The target is an HTH asnC-type domain-containing protein from Riemerella.

Target sequence: MKEIAAKVSLSVTPVHDRIKKLEANGYIKGYTAIVDAEKLGYGFTTYMQIKLIKHQEDIFNKFKEEILSFEEVTEAAFTSGDYDVIMKLLLRDLHHYEEFILRKISKLDIIDSVKSSFTFKYIKNNHQAVSVENIK

Starting nanobody, numbered sequentially rather than by an antibody scheme: QVQLQESGGGLVQAGGSLRLSCAASGFTFSDFIMGWYRQAPGKEREFVAAIYIETLISYADSVKGRFTISRDNAKNTVYLQMNSLKPEDTAVYYCAAFDPDSGRDRDYWGQGTQVTVSS

Structure prediction before any mutation:
């Protein structure tokens, strides 16, 4: 901390105080590491859109409960448009994807249709990055 | 009606090569993940290789570097080039097709072709 502050012409105390203020005001909700998933054997990302059989609260709640238990799903949201859900899967490979569909998705009787998009290259991937101009 | 027909199996000496083919019909071939699985006597069926497009290919660790999967969408055919074969590669090899957009339990299997590797 002291070496960083000296290089940027700042003392350690002001940097510490700024971080503490962001935490106290709820701008920082936590900390996480950004890991290289490919080095951990998880180099296969899939975006999946799901259409549910009905637009009813009980169907949405059942789907939400099921998805929360699936480790392969790293992000999921209800969406407008032709599909009801978009979710991001982090998988090892195509075989893992096939197993996920067969063992987990196919067991859900509330799913009408699925459309999958396999990623082969990211254009932009700014994990939780936001402009500091939005902080008030 | 979905049909998958394997061919190219047979007897080969250790260190040799074989090329398996699987002719497919009854579905839009280019939309499916195509794969090879194998089953040795008394063992469970195991994954060998899968291909969706040329940049999305997976191999089991035991065959990586020795086997190459490829597909020809104009001929509705998937191939498995097996090089540097070992006695432990002896199995019935199955072609499989999997619809990535199905939310249902739908996969298709061929009848299998025997591969025997002698020492």

Every structure and outcome here reflects a computed prediction of the interface, not a laboratory measurement.

## Variant 1: Tyr52Gly

Would the binder mutation Tyr52Gly disrupt binding to the target?

Result: Yes, predicted binding is weaker than for the template, the best design so far, which here is the starting nanobody. Tyr52 in CDR2 rests against target Leu94 and Phe118. Glycine leaves no side chain to cover these hydrophobic residues, and the variant has no reliably modelled pose.

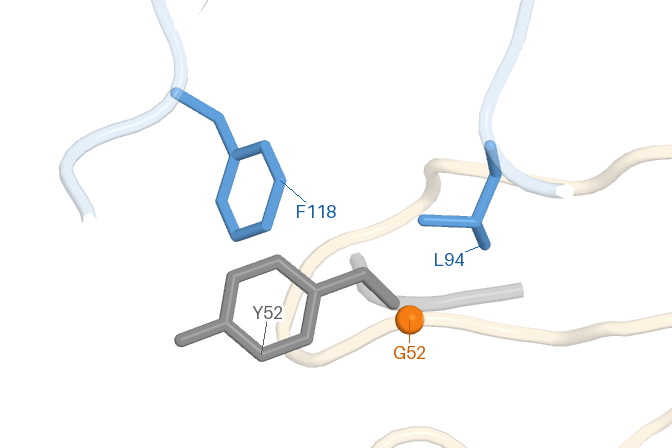
Tyr52Gly beside target Leu94 and Phe118, with the old side chain in gray, the new residue in orange and target residues in blue. Only one of the repeated predictions is pictured each time, with dashes for its possible hydrogen bonds; only those that persist from model to model count as bonds in the text.

## Variant 2: Leu56Trp

Should Leu56Trp be considered a gain-of-binding variant?

Result: No, it is predicted to lose binding strength. Leu56 in CDR2 lies against target Phe44 and Phe118. Tryptophan is also hydrophobic but may be too bulky here, although the variant's placement is too uncertain to show a clash.

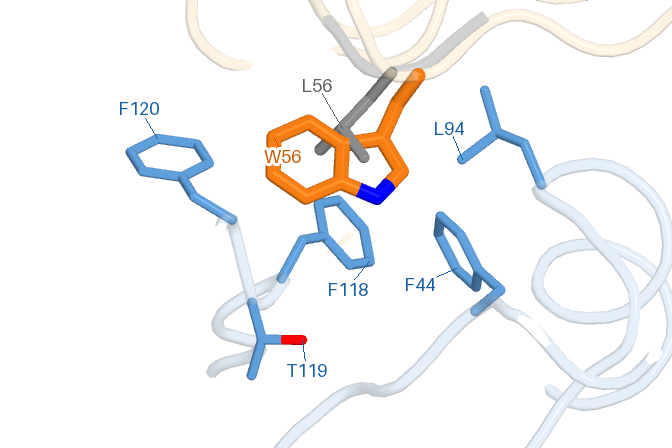
Leu56Trp with target Phe44, Leu94, Phe118, Thr119 and Phe120.

## Variant 3: Leu56Ser

Is the Leu56Ser variant predicted to strengthen or weaken binding?

Result: It is predicted to weaken it, and no dependable pose emerges. Small, polar serine probably cannot replace leucine's contact with the two target rings. With both a larger and a smaller residue faring worse, the template keeps Leu56.

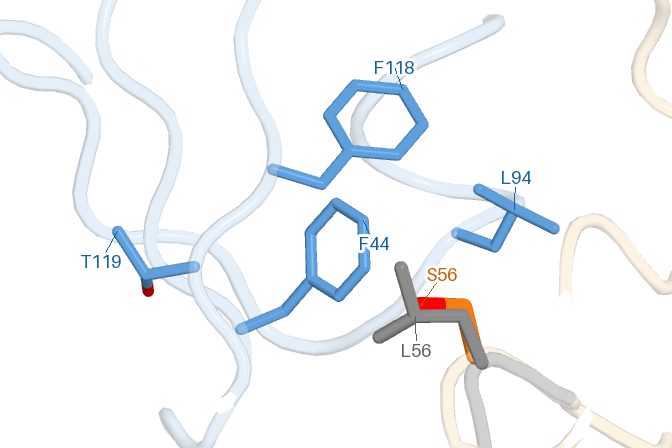
Leu56Ser with target Phe44, Leu94, Phe118 and Thr119.

## Variant 4: Phe98Lys

How does Phe98Lys look for binding?

Result: Unremarkable, with predicted binding about unchanged. The binder's Phe98 in CDR3 touches target Tyr97, Glu98, Ile101 and Leu102. Lysine keeps only the Glu98 contact but adds a salt bridge to it, which may offset the lost hydrophobic packing. The template keeps phenylalanine.

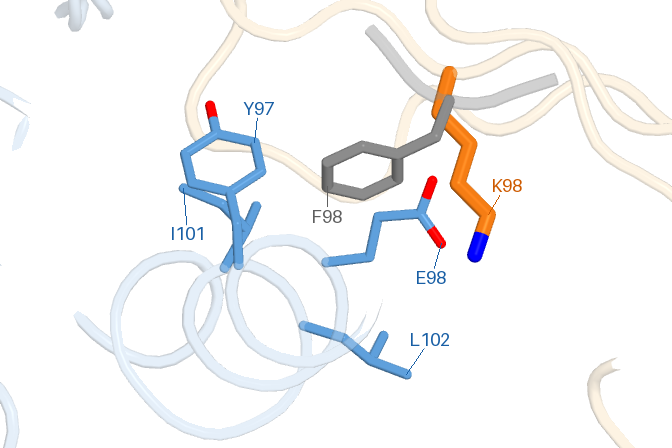
Phe98Lys with target Tyr97, Glu98, Ile101 and Leu102.

## Variant 5: Tyr52Ser

Would the Tyr52Ser variant bind the target less well than the template?

Result: Yes, it is expected to bind less well, and it cannot be placed with confidence. Serine offers a hydroxyl but no ring to meet target Leu94 and Phe118. Together with the glycine variant, this suggests that tyrosine's broad surface is what counts.

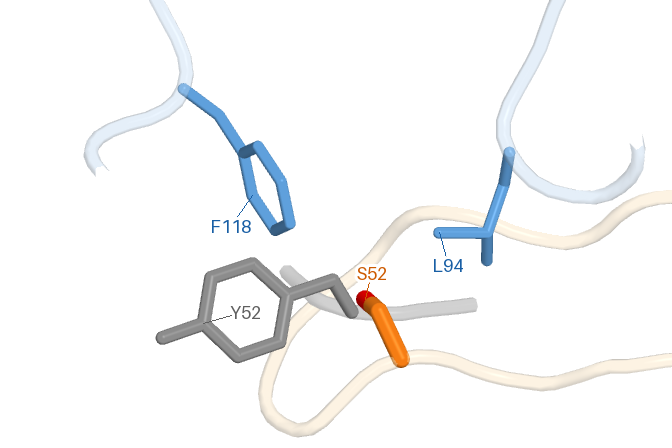
Tyr52Ser with target Leu94 and Phe118.

## Variant 6: Arg106Phe

Would Arg106Phe disrupt binding to the target?

Result: No, it greatly enhances predicted binding. Arg106 in CDR3 has no consistent target contact, whereas phenylalanine settles against Tyr97, Glu98, Ile101 and Leu102 on a target helix. This largely hydrophobic patch plausibly suits a ring better than a flexible, charged chain.

Other binder contacts shift too. Ile33 trades target Glu98 for Phe118, Ala50 reaches target Leu94, and Pro100 gains a backbone-to-backbone hydrogen bond with target Ser116. Tyr52 leaves target Leu94, and Phe98 leaves target Tyr97. This variant becomes the template.

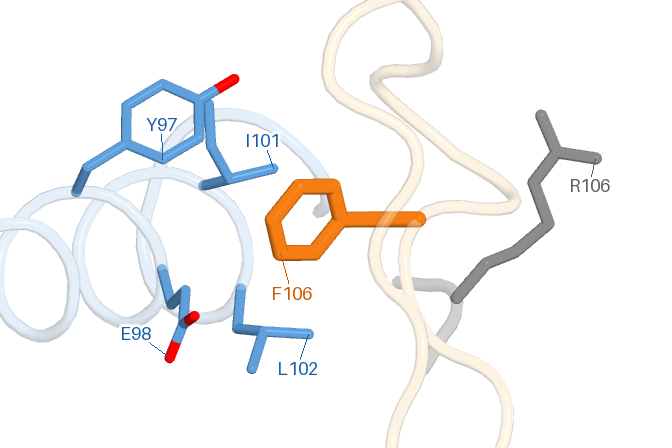
Arg106Phe with target Tyr97, Glu98, Ile101 and Leu102.

## Variant 7: Pro100Ala

Should Pro100Ala be considered a gain-of-binding variant?

Result: No, predicted binding falls sharply. Like proline, alanine at this CDR3 position touches target Phe118 and pairs with the backbone of target Ser116, but its backbone loses the hydrogen bonds to the side chains of target Tyr97 and Ser116. The binder's Phe106 also leaves target Tyr97, Glu98 and Leu102 and meets target Ser106. Proline's rigidity may hold the loop in position.

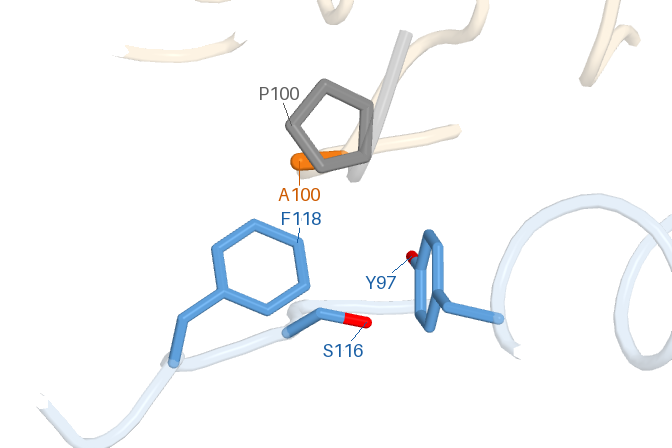
Pro100Ala with target Tyr97, Ser116 and Phe118.

## Variant 8: Ser58Gly

Is the Ser58Gly variant predicted to strengthen or weaken binding?

Result: It is predicted to weaken it greatly, leaving the pose uncertain. Ser58 in CDR2 forms a hydrogen bond with the backbone of target Leu94. Glycine removes the hydroxyl and makes the chain more flexible, and either change could contribute.

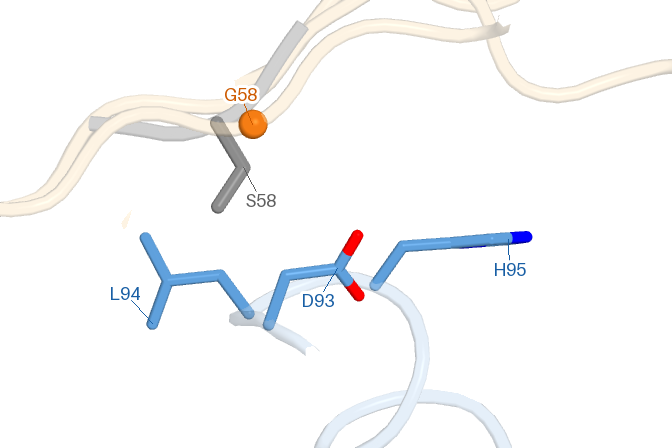
Ser58Gly with target Asp93, Leu94 and His95.

## Variant 9: Phe106Pro

How does Phe106Pro look for binding?

Result: Very poor; modelled binding deteriorates severely, with no trustworthy pose. Proline removes the aromatic ring that covers target Tyr97, Glu98, Ile101 and Leu102, and its constrained backbone may also distort CDR3.

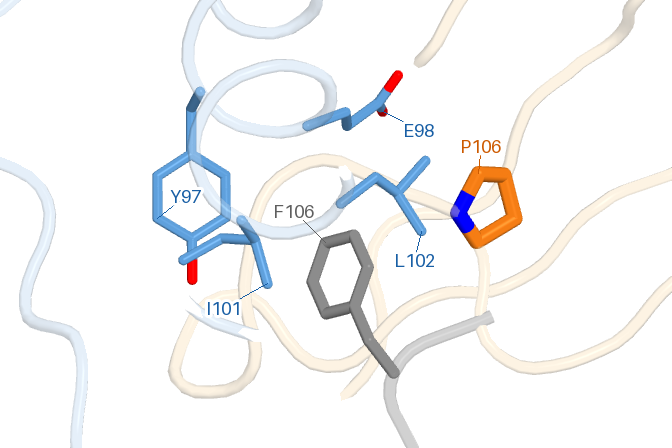
Phe106Pro laid onto the template's pose, with target Tyr97, Glu98, Ile101 and Leu102.

## Variant 10: Ser58Arg

Would the Ser58Arg variant bind the target less well than the template?

Result: Yes, far less well according to the prediction. Serine sits close enough to bond with the backbone of target Leu94, and long, charged arginine may not fit there, even with acidic target Asp93 nearby. Without a reliable pose, that remains an inference.

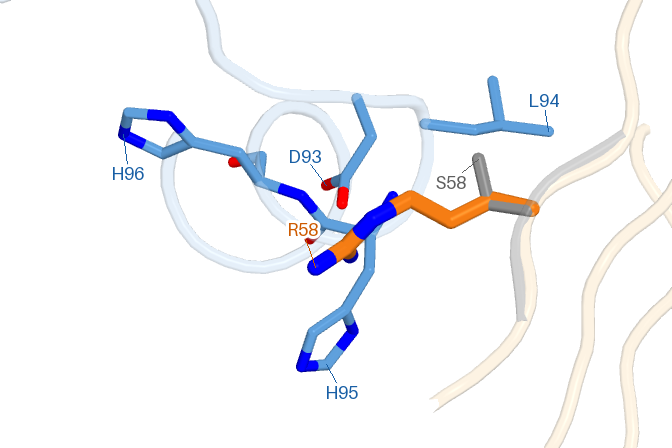
Ser58Arg laid onto the template's pose, with target Asp93, Leu94, His95 and His96.

## Variant 11: Thr55Glu

Would Thr55Glu disrupt binding to the target?

Result: No, it enhances predicted binding. Thr55 in CDR2 makes no lasting contact, while glutamate reaches target Phe120. No salt bridge appears, so the benefit may come from the longer side chain lying against the ring. The mutation joins Arg106Phe in the template.

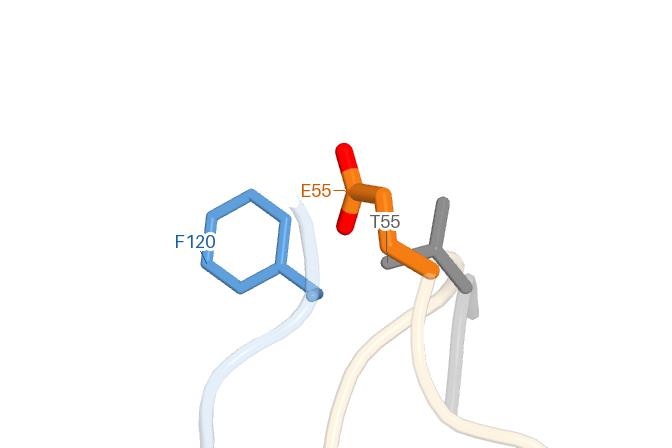
Thr55Glu with target Phe120.

## Variant 12: Ile33Lys

Should Ile33Lys be considered a gain-of-binding variant?

Result: No, it suffers a large predicted loss, and its pose is unresolved. Ile33 in CDR1 nestles against target Leu94, Tyr97 and Phe118. Lysine would bring a charge into this hydrophobic cluster, where shedding its surrounding water is probably costly.

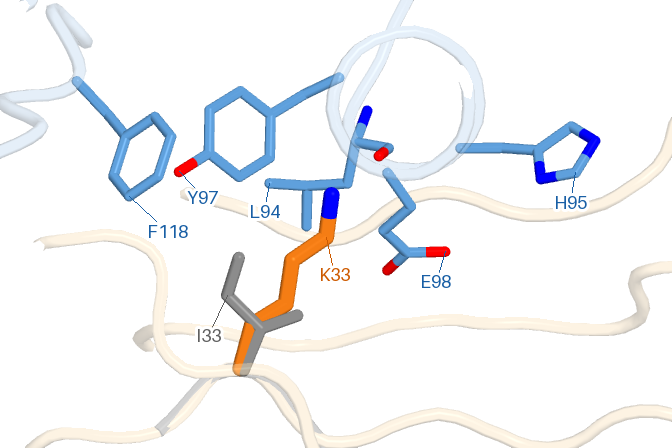
Ile33Lys laid onto the template's pose, with target Leu94, His95, Tyr97, Glu98 and Phe118.

## Variant 13: Phe106Val

Is the Phe106Val variant predicted to strengthen or weaken binding?

Result: It is predicted to weaken it greatly. Valine sustains none of phenylalanine's contacts with the target helix. The binder's Phe98 picks up target Tyr97 and Ile101, and Pro100 also meets that tyrosine, but Ile33 loses it and Pro100 loses its hydrogen bonds to target Ser116. Hydrophobic character alone seems insufficient without the ring's reach.

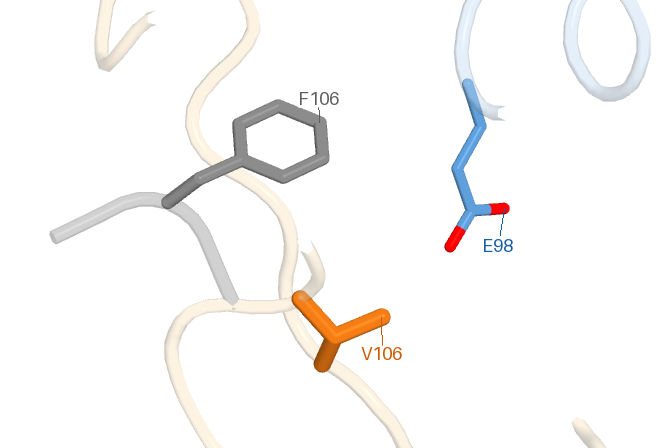
Phe106Val with target Glu98, the template laid onto the variant's pose.

## Variant 14: Glu55Trp

How does Glu55Trp look for binding?

Result: Poor; computed binding deteriorates. Tryptophan keeps the contact with target Phe120 and adds target Thr119, while the binder's Leu56 gains target Leu94. However, binder residues Ile53 and Leu56 both lose Phe120, suggesting that the large ring gains contact at its neighbours' expense. Glu55 stays.

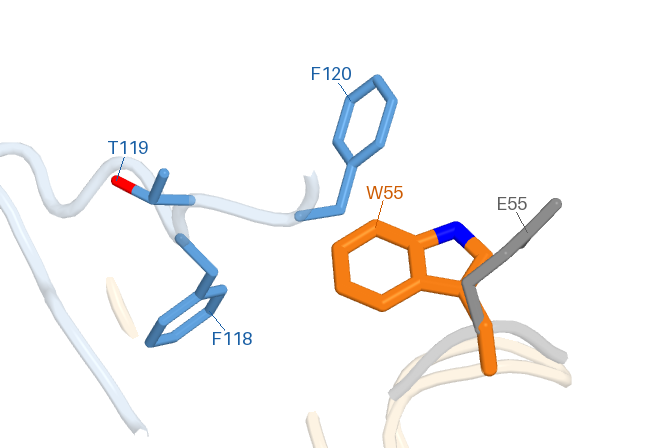
Glu55Trp with target Phe118, Thr119 and Phe120.

## Variant 15: Ile53Leu

Would the Ile53Leu variant bind the target less well than the template?

Result: Yes, it is expected to bind less well. Both residues touch target Phe120 from CDR2, so the contacts do not explain the difference. Isoleucine branches closer to the backbone, which might affect the fit.

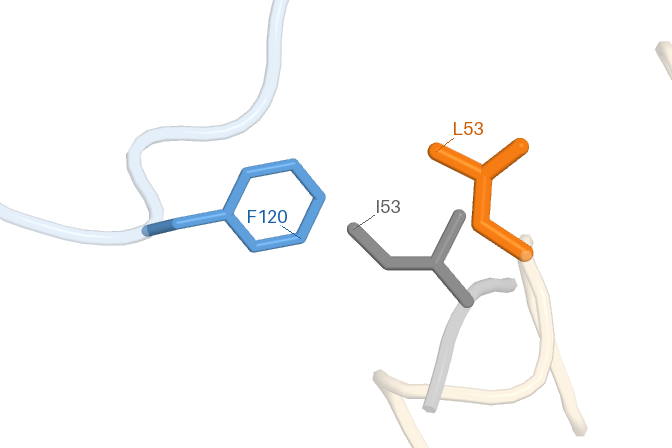
Ile53Leu with target Phe120.

## Variant 16: Ser58His

Would Ser58His disrupt binding to the target?

Result: No, predicted binding looks undisturbed. Histidine preserves serine's contact with target Asp93 and its hydrogen bond to the Leu94 backbone, and adds packing against target Phe44 and Leu94. Keeping that bond may be why it is tolerated where glycine and arginine are not. The template retains serine.

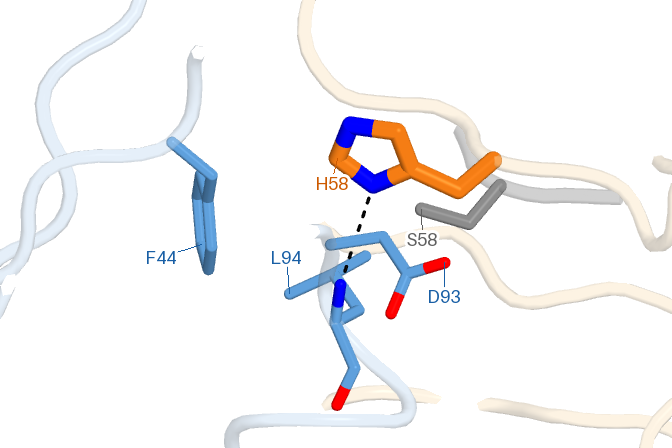
Ser58His with target Phe44, Asp93 and Leu94.

## Variant 17: Gly103Val

Should Gly103Val be considered a gain-of-binding variant?

Result: Yes, it gains predicted binding. Gly103 in CDR3 only grazes target Ile101, Ile105, Ser106 and Val114. Valine rests against target Ile105 and Ser106, probably filling space that glycine leaves open on this mostly nonpolar surface. The mutation is carried into the template.

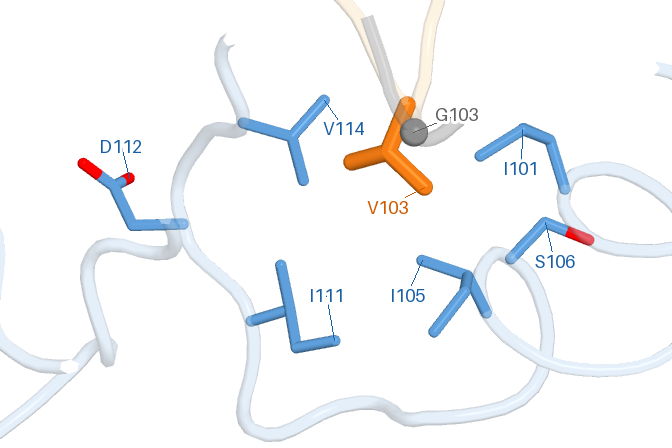
Gly103Val with target Ile101, Ile105, Ser106, Ile111, Asp112 and Val114.

## Variant 18: Arg104Lys

Is the Arg104Lys variant predicted to strengthen or weaken binding?

Result: Neither; predicted binding stays about the same. Arg104 in CDR3 forms hydrogen bonds to the backbones of target Ile111 and Asp112, plus a salt bridge with Asp112. Lysine holds no stable contact, so these interactions seem to add little, perhaps because water competes for them. The template keeps arginine.

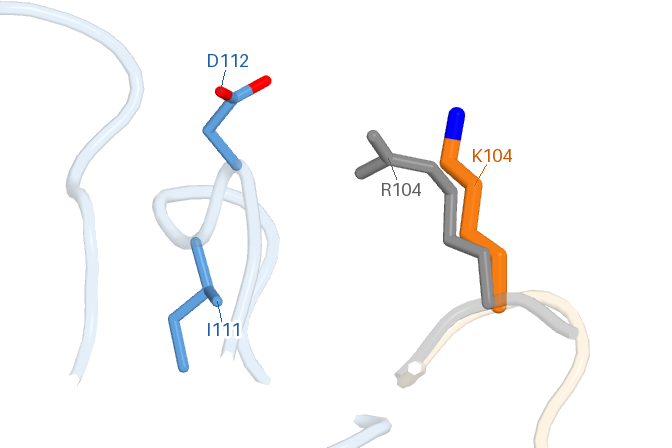
Arg104Lys with target Ile111 and Asp112.

## Which design is best overall?

The best design carries Thr55Glu, Gly103Val and Arg106Phe. It is predicted to bind far better than the starting nanobody, and its interface is modelled with confidence.

Final sequence: QVQLQESGGGLVQAGGSLRLSCAASGFTFSDFIMGWYRQAPGKEREFVAAIYIEELISYADSVKGRFTISRDNAKNTVYLQMNSLKPEDTAVYYCAAFDPDSVRDFDYWGQGTQVTVSS

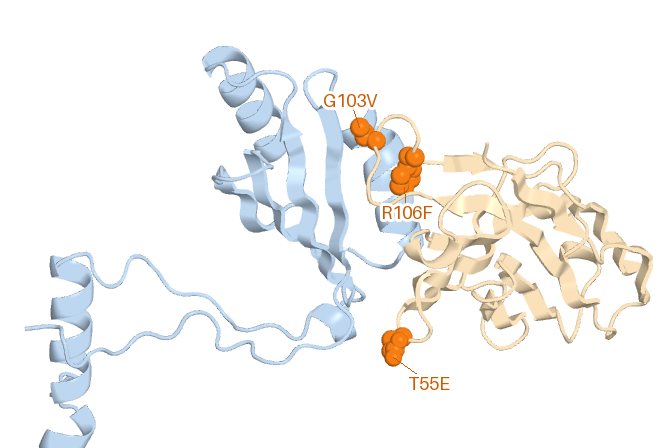
The whole final complex, with the target in pale blue, the binder in pale orange and the side chains that differ from the start as orange spheres.

## What does this target want from a binder?

The predictions favor hydrophobic coverage of the target's helical face: an aromatic ring at binder position 106 against target Tyr97, Ile101 and Leu102, and a compact valine at 103 against target Ile105 and Ser106. Around target Phe118, they favor nonpolar Ile33, aromatic Tyr52 and medium-sized Leu56 on the binder, with Ile53 and Glu55 meeting target Phe120.

They also favor proline at binder position 100, whose backbone bonds to target Ser116, and serine or histidine at 58 to bond with the backbone of target Leu94. Framework residues Tyr37 and Phe47 contact target His95, though no variant tests them. Binder positions 98 and 104 each tolerate lysine in the template where it is tried.

The predictions most strongly disfavor lysine at binder position 33, glycine or arginine at 58, alanine at 100, and valine or proline at 106. They also argue against small residues at 52 or 56, tryptophan at 55 or 56, and leucine at 53.